Side-chain replacements in a minibinder against a putative copper-binding protein from Microvirga

The target is a putative copper-binding protein from Microvirga, or possibly one domain of it.

Target sequence: MRTALIIATLAVTFCGNASAATRLSVGTRVQPVDIVLSDFAFTPQNLRLHHGQVYQLRLMNRGSGAHNLAAPEFFAAAQINPGDGAAVSGGRIEVGKGETRTVTLTPVAAGRYGMTCTHFLHASFGMTGSITVD

Starting binder sequence: SYLARQLRKLKRKIKKLLKKIKKAIKNSDKYSKSKQKQIKKINSGMKDVKAFRKLLARKLKRPNPNRRRIRRKLNLLQRSHKKLKKQFYKVVA

In silico complex, binder last:
């Protein structure tokens, strides 16, 4: 009695649930955006984004102390990747000295949004900027 | 130059005040918890004043520095230092 059952090795293709959601956004790649936090500036100071585009914001603190990027209206008007929600607390991203923080998001509302560092005196020293979403 | 002399003078004042704040932090158990929090906030502000002074000093050394902007920011920095100094001595009095 001979019945050969050939069992093909099942390749598990579902490691990319987040990648599948990204690829279902037709023609969209995750665009990296670097923002340097320094004493006492954002670089770039004025950020330009396109609504509907997925961005990975990479906040790099090159200053001598802690900094943040506070943009509560911008973050409220964006779809923040579910794994990154905790990184945006109170409409701001805190970045410790020498740290890098990443947040993946999609801006969904066109507009001009302010961003500041809310650490004491930092905005007075000039740590302010803008995010324009087209 | 005037700006360079004022920045050096401020560097010495910042160093003196930070030294006094460091001593107060070392002896923090003689202060209430509210005063301990105030001393820590003043320390953080003075470290930022120190960093901003260093930035202005570097900008002044660049070719063709923007002296008007540097002077305006120096005035802000001197006021911030004076305010933090006043707050510190009020807390530790």
């Amino acid at each position: 009695m001979r019945t050969a059952l050939i069992i093909a090795t099942l390749a598990v293709t579902f490691c990319g649930n987040a990648s599948a959601a990204t690829r279902l956004s037709v023609g969209t790649r995750v665009q990296p955006v670097d923002i340097v936090l320094s004493d006492f500036a954002f670089t770039p100071q004025n950020l330009r984004l396109h609504h509907g585009q997925v961005y990975q914001l990479r906040l790099m603190n090159r200053g001598s102390g802690a900094h943040n990027l506070a943009a509560p209206e911008f973050f409220a008007a964006a779809q923040i990747n579910p794994g990154d929600g905790a990184a945006v607390s109170g409409g701001r991203i805190e970045v410790g000295k020498g740290e890098t923080r990443t947040v993946t998001l999609t801006p969904v509302a066109a507009g001009r949004y302010g961003m500041t560092c809310t650490h004491f005196l930092h905005a007075s020293f000039g740590m302010t900027g803008s995010i324009t979403v087209d | 130059s005037y700006l360079a002399r004022q920045l050096r003078k401020l560097k010495r004042k910042i160093k003196k005040l930070l030294k006094k704040i460091k001593k107060a932090i070392k002896n923090s158990d003689k202060y209430s918890k509210s005063k301990q929090k105030q001393i820590k906030k003043i320390n953080s502000g003075m470290k930022d004043v120190k960093a901003f002074r260093k930035l202005l000093a570097r900008k002044l050394k660049r070719p063709n520095p923007n002296r008007r902007r540097i002077r305006r920011k120096l005035n802000l920095l001197q006021r911030s230092h004076k305010k933090l100094k006043k707050q510190f001595y009020k807390v530790v009095a």

All structures and outcomes described here are computed predictions, and none has been checked by experiment.

Step 1 makes three replacements in the binder's third helix, Leu76Gln, Ser80Lys and Leu84Lys, and the modelled interface deteriorates sharply. In the starting design, Leu76 rests against target Ser124 and Phe125, Ser80 against target Leu121, and Leu84 against target Phe120. The variant cannot be placed reliably on the target. Long polar or charged side chains probably suit this largely hydrophobic patch poorly, although their separate effects are unresolved. The starting sequence remains the working design.

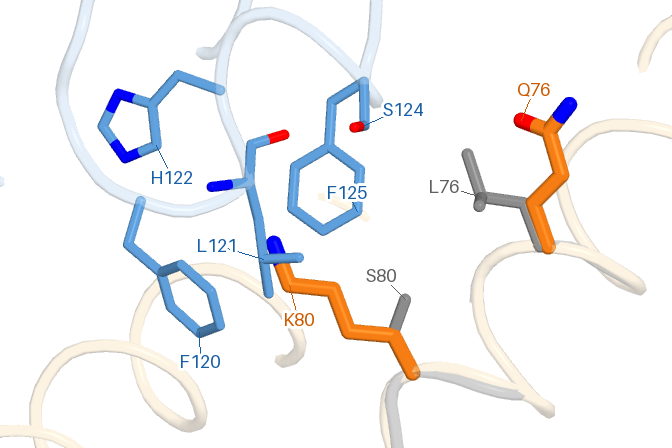
Leu76Gln and Ser80Lys, laid onto the earlier design's pose near target Phe120, Leu121, Ser124 and Phe125, with old side chains gray, new ones orange and target residues blue. The close-ups each come from a single predicted structure, whose polar contacts are dashed; a bond that most other predictions lack is treated as absent in the text.

Step 2, Asp48Glu in the binder's second helix, is predicted to impair binding. Asp48 touches target Phe40 and His122 and forms a hydrogen bond with the histidine, whereas the glutamate variant has no dependable binding mode. Because the charge is unchanged, the extra methylene may carry the carboxylate past its best position. Asp48 stays.

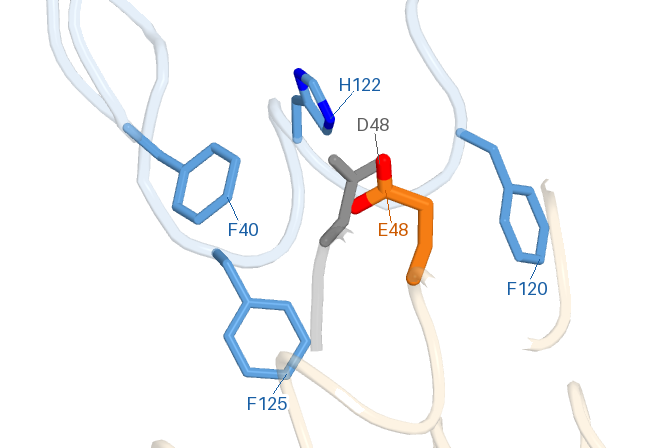
Asp48Glu beside target Phe40, Phe120, His122 and Phe125.

In step 3, Leu55Val, also in the second helix, gives a predicted gain. The leucine only grazes target Asp39 and Phe40, and the shorter valine keeps just a faint contact with Asp39. These contacts do not explain the improvement. Val55 enters the working design.

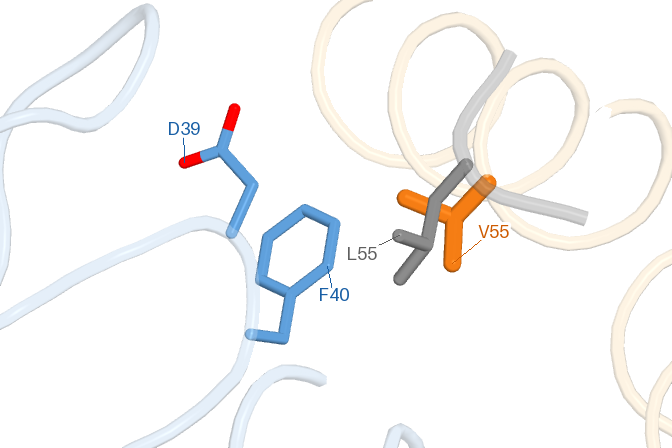
Leu55Val beside target Asp39 and Phe40.

Step 4 introduces Leu84Arg, and predicted binding is much weaker. Binder Leu84 now makes only light contact with target Phe120, yet with arginine no reliable complex emerges. A long, charged side chain may be hard to accommodate beside this hydrophobic loop, as step 1 also suggests. The leucine is retained.

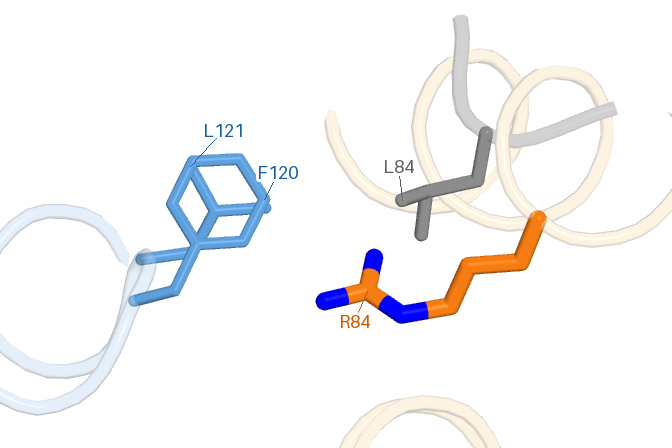
Leu84Arg near target Phe120 and Leu121.

With Leu76Arg, step 5 ranks worse than the working design. Leucine lies against target Ser124 and Phe125, but arginine merely brushes Ser124. Binder Lys73 also loses the hydrogen bond it makes in the working design to the target's Ser124 backbone, while binder Leu84 settles more closely on target Phe120. The lost nonpolar contact and hydrogen bond apparently outweigh that addition, and Leu76 is kept.

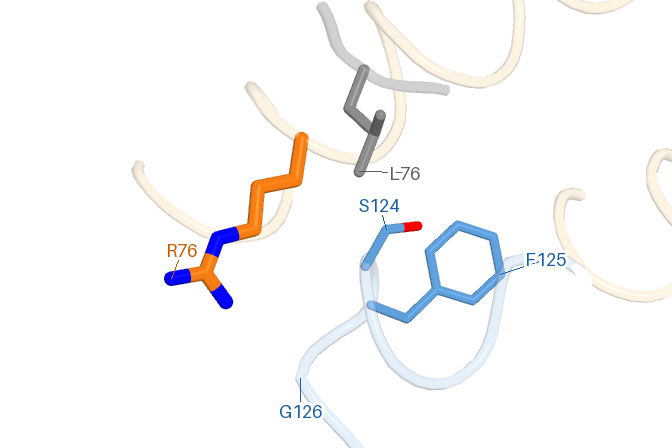
Leu76Arg beside target Ser124, Phe125 and Gly126.

Step 6 tests Asp48His, which brings a large predicted loss. The aspartate's contact with target Phe40 and its hydrogen bond to target His122 give way to an uncertain binding mode. An imidazole is bulkier and lacks the negative charge. Taken with step 2, this suggests that the site favors a short hydrogen-bond acceptor, and the aspartate remains.

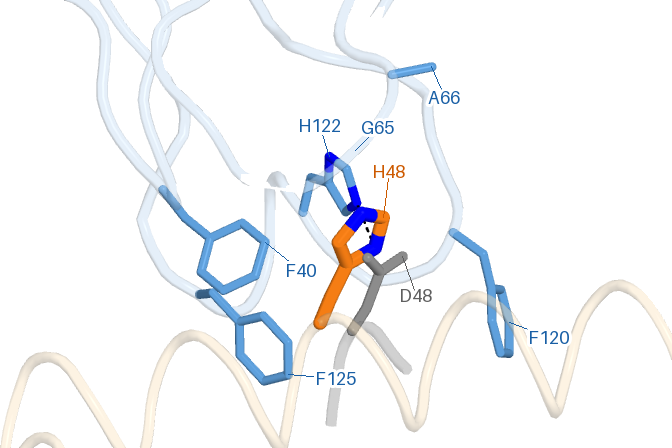
Asp48His among target Phe40, Gly65, Ala66, Phe120, His122 and Phe125.

In step 7, the replacement is Ala51Met in the second helix, and the modelled interface deteriorates. Alanine touches target Phe40, and methionine reaches both Phe40 and Asp39. The added contact brings no benefit, perhaps because a larger nonpolar group crowds the loop or shields the target's carboxylate from water. Ala51 is left in place.

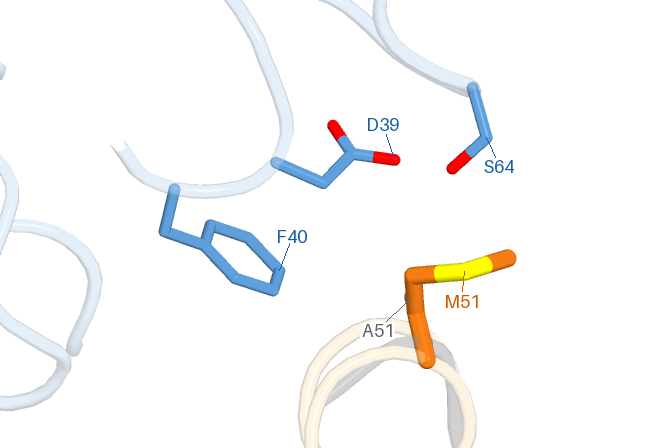
Ala51Met beside target Asp39, Phe40 and Ser64.

Step 8 combines Gly45Asn, Phe52Ala and Val55Leu in the second helix, and predicted binding is much stronger. Gly45 has no lasting contact with the target, whereas Asn45 lies against target Phe120. Ala52 still touches target Phe40 and Phe125 despite the loss of the ring. Leu55, restored in place of a valine that hardly reaches target Asp39, now sits firmly against Phe40.

The surrounding contacts shift as well. Binder Leu56 and Lys73 gain contact with target Phe125, binder Leu76 moves from target Ser124 and Phe125 to Leu121, and binder Asp48 leaves target Phe40. A smaller residue at position 52 may let the helices seat differently around the target's aromatic rings, and replacing glycine may steady the helix, but no replacement can be credited alone. All three are carried forward.

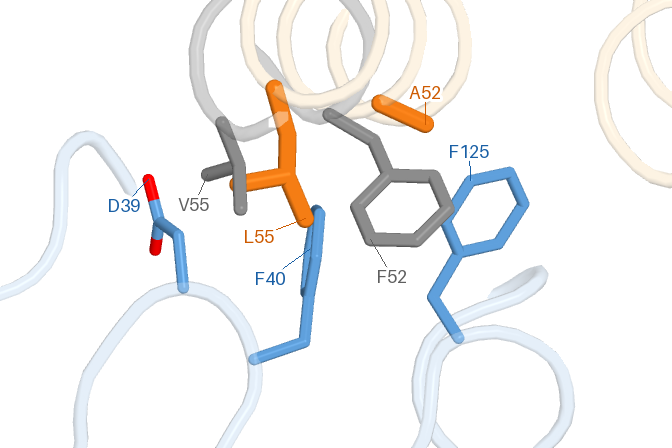
Phe52Ala and Val55Leu beside target Asp39, Phe40 and Phe125.

Step 9, Leu55Phe, is predicted to improve binding. Where leucine meets only target Phe40, phenylalanine spans Asp39, Phe40 and Phe125, and binder Asp48 gains a hydrogen bond to the target's Phe120 backbone. The broad ring plausibly joins the two target phenylalanines in an aromatic cluster. Since a smaller residue was favored here while Phe52 was present, this benefit may depend on the room left by Ala52. Phe55 joins the working design.

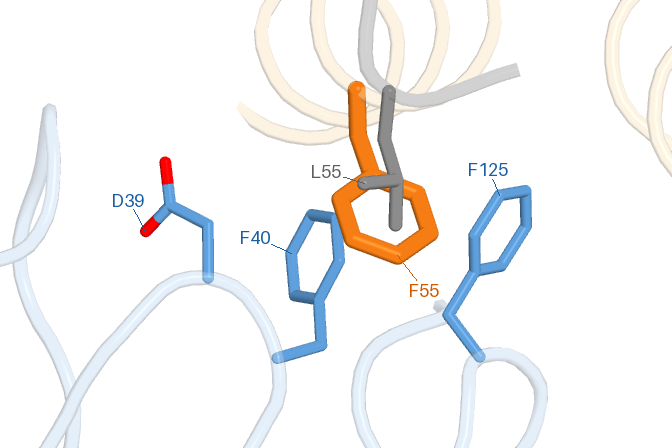
Leu55Phe beside target Asp39, Phe40 and Phe125.

Step 10 applies Asn45Phe, Asp48Glu and Phe55Asn together, and the variant ranks far worse. In the working design, Asn45 touches target Phe120, Asp48 hydrogen-bonds to target His122 and the Phe120 backbone, and Phe55 covers target Asp39, Phe40 and Phe125. The variant yields no trustworthy arrangement to compare. Glu48 was already unfavorable alone, and a small amide is probably a poor substitute for the ring at position 55, while the effect of Phe45 is unknown. None is adopted.

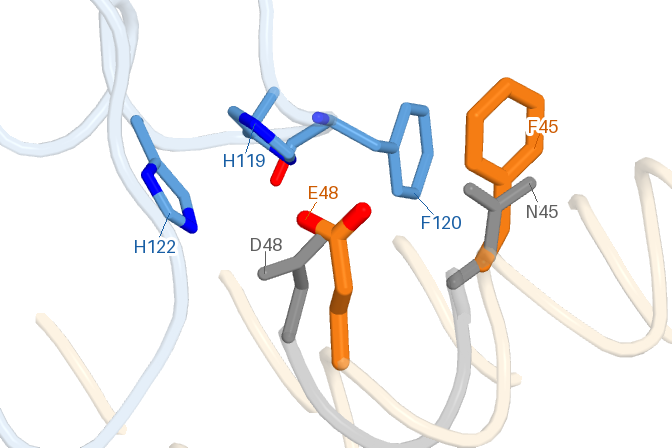
Asp48Glu and Asn45Phe near target His119, Phe120 and His122.

Step 11 groups Ala51Val, Phe55Met and Arg58Tyr, all in the second helix, and the result is a predicted loss. Ala51 skims target Asp39, Phe40 and Ser64, while valine presses more closely on the first two. Met55 keeps the contacts with target Phe40 and Phe125 but gives up Asp39. Arg58 lightly touches that same aspartate, and Tyr58 finds no stable partner. Crowding at position 51, loss of the ring at 55 and removal of a positive charge near Asp39 could each contribute. The working design is unchanged.

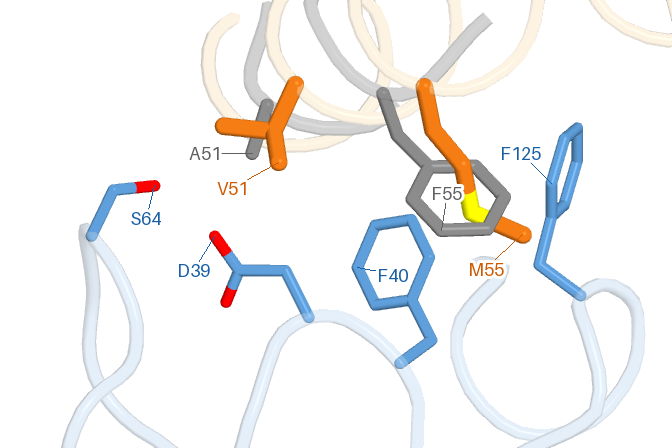
Phe55Met and Ala51Val beside target Asp39, Phe40, Ser64 and Phe125.

In step 12, Lys73Arg in the third helix leaves predicted binding essentially unchanged. Both side chains lie along target Phe125, but only lysine hydrogen-bonds to the target's Ser124 backbone. That bond seems dispensable when a long basic residue still covers the ring. Lys73 is retained.

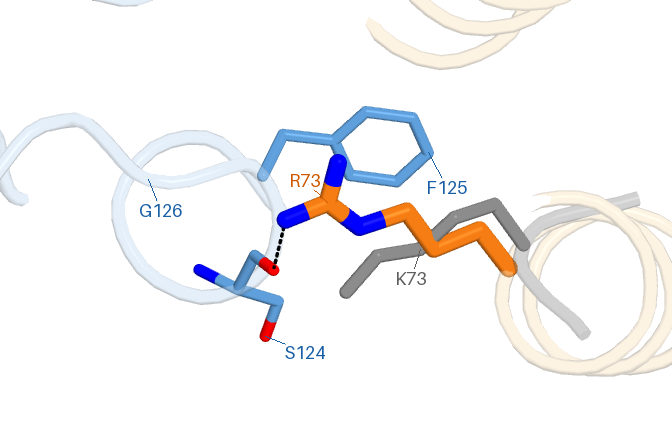
Lys73Arg beside target Ser124, Phe125 and Gly126.

Step 13 makes the replacement Ala51Pro, and predicted binding is weaker. Proline preserves the alanine's glancing contacts with target Phe40 and Ser64 and loses the one with Asp39. With so small a difference in contacts, a likelier cause is the binder's helix, since proline lacks the amide hydrogen needed for regular helical bonding. Alanine stays.

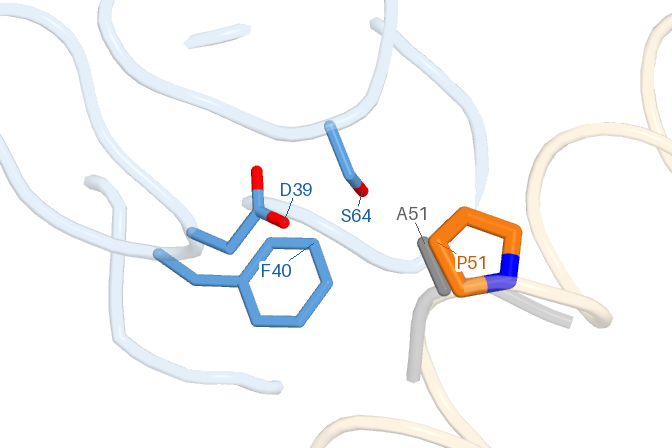
Ala51Pro beside target Asp39, Phe40 and Ser64.

Step 14, Leu84Met, ranks about level with the working design. Each residue makes only marginal contact with target Phe120. Set against the arginine of step 4, this suggests that the position tolerates a change of shape provided the side chain remains nonpolar. Leu84 is kept.

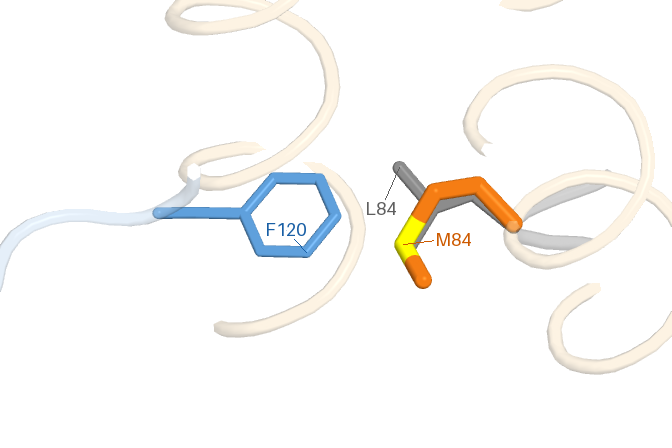
Leu84Met near target Phe120.

Step 15 combines Lys47Leu, Asp48Asn and Phe55Leu, and the modelled interface deteriorates. Neither residue at position 47, in the second helix, engages the target consistently. Asn48 preserves the hydrogen bonds to target His122 and the Phe120 backbone, but both this position and binder Val49 lose their packing against Phe120. Leu55 reaches only target Phe40, giving up Asp39 and Phe125. Reversing step 9 probably accounts for some of the loss, so the cost of a neutral residue at position 48 remains uncertain. The replacements are set aside.

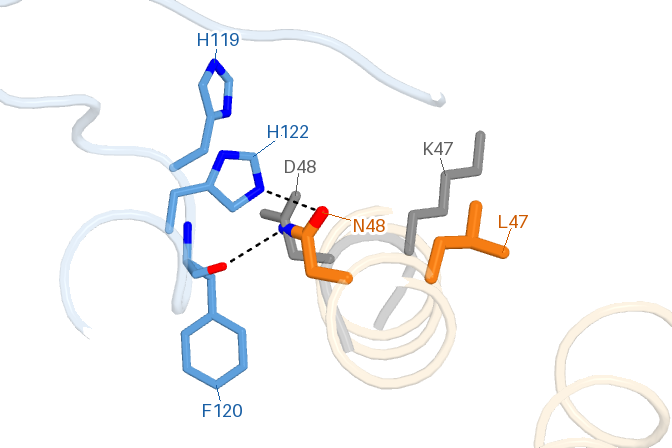
Asp48Asn and Lys47Leu near target His119, Phe120 and His122.

In step 16, Asn45Glu produces no appreciable predicted change. Glutamate rests against target Phe120 as asparagine does, although binder Asp48 loses its hydrogen bond to that residue's backbone. Position 45 thus appears to accept either an amide or an acid, and Asn45 remains.

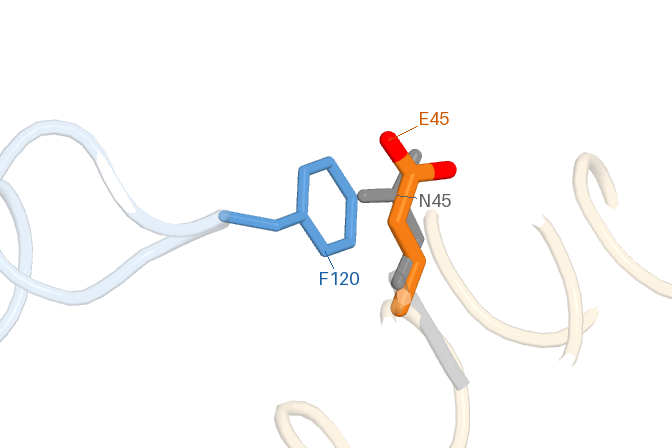
Asn45Glu beside target Phe120.

The best design overall is the one reached in step 9. It differs from the start by Gly45Asn, Phe52Ala and Leu55Phe, ranks far better, and has a confidently modelled interface.

Final binder sequence: SYLARQLRKLKRKIKKLLKKIKKAIKNSDKYSKSKQKQIKKINSNMKDVKAARKFLARKLKRPNPNRRRIRRKLNLLQRSHKKLKKQFYKVVA

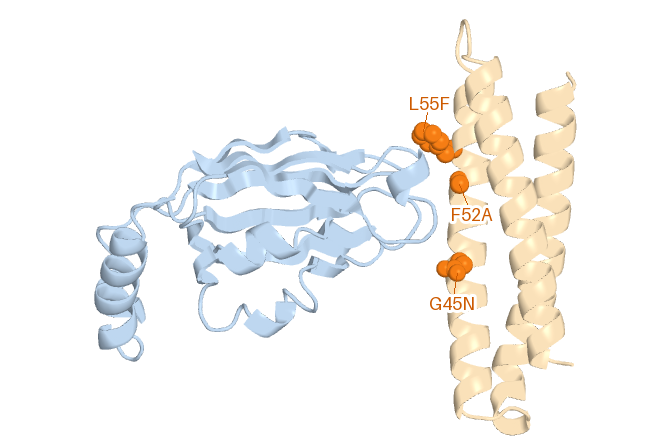
The whole final complex, with the target pale blue, the binder pale orange and the side chains that differ from the start as orange spheres.

The predictions favor a binder that covers the target's Phe40, Phe120, Leu121 and Phe125 with mostly nonpolar surface and offers His122 a short hydrogen-bond acceptor. On the binder's second helix, this means aspartate at 48, alanine at 51, and an aromatic ring at 55 alongside alanine at 52, although Ala52 was never tested alone. Val49 and either asparagine or glutamate at 45 meet target Phe120, and Leu56 meets Phe125. On the third helix, Leu76 and Leu77 cover target Leu121 and Phe125, and Ser80 lies against Phe120. Position 73 accepts lysine or arginine, and position 84 leucine or methionine. The predictions disfavor glutamate or histidine at 48, added bulk or proline at 51, and arginine at 76 or 84.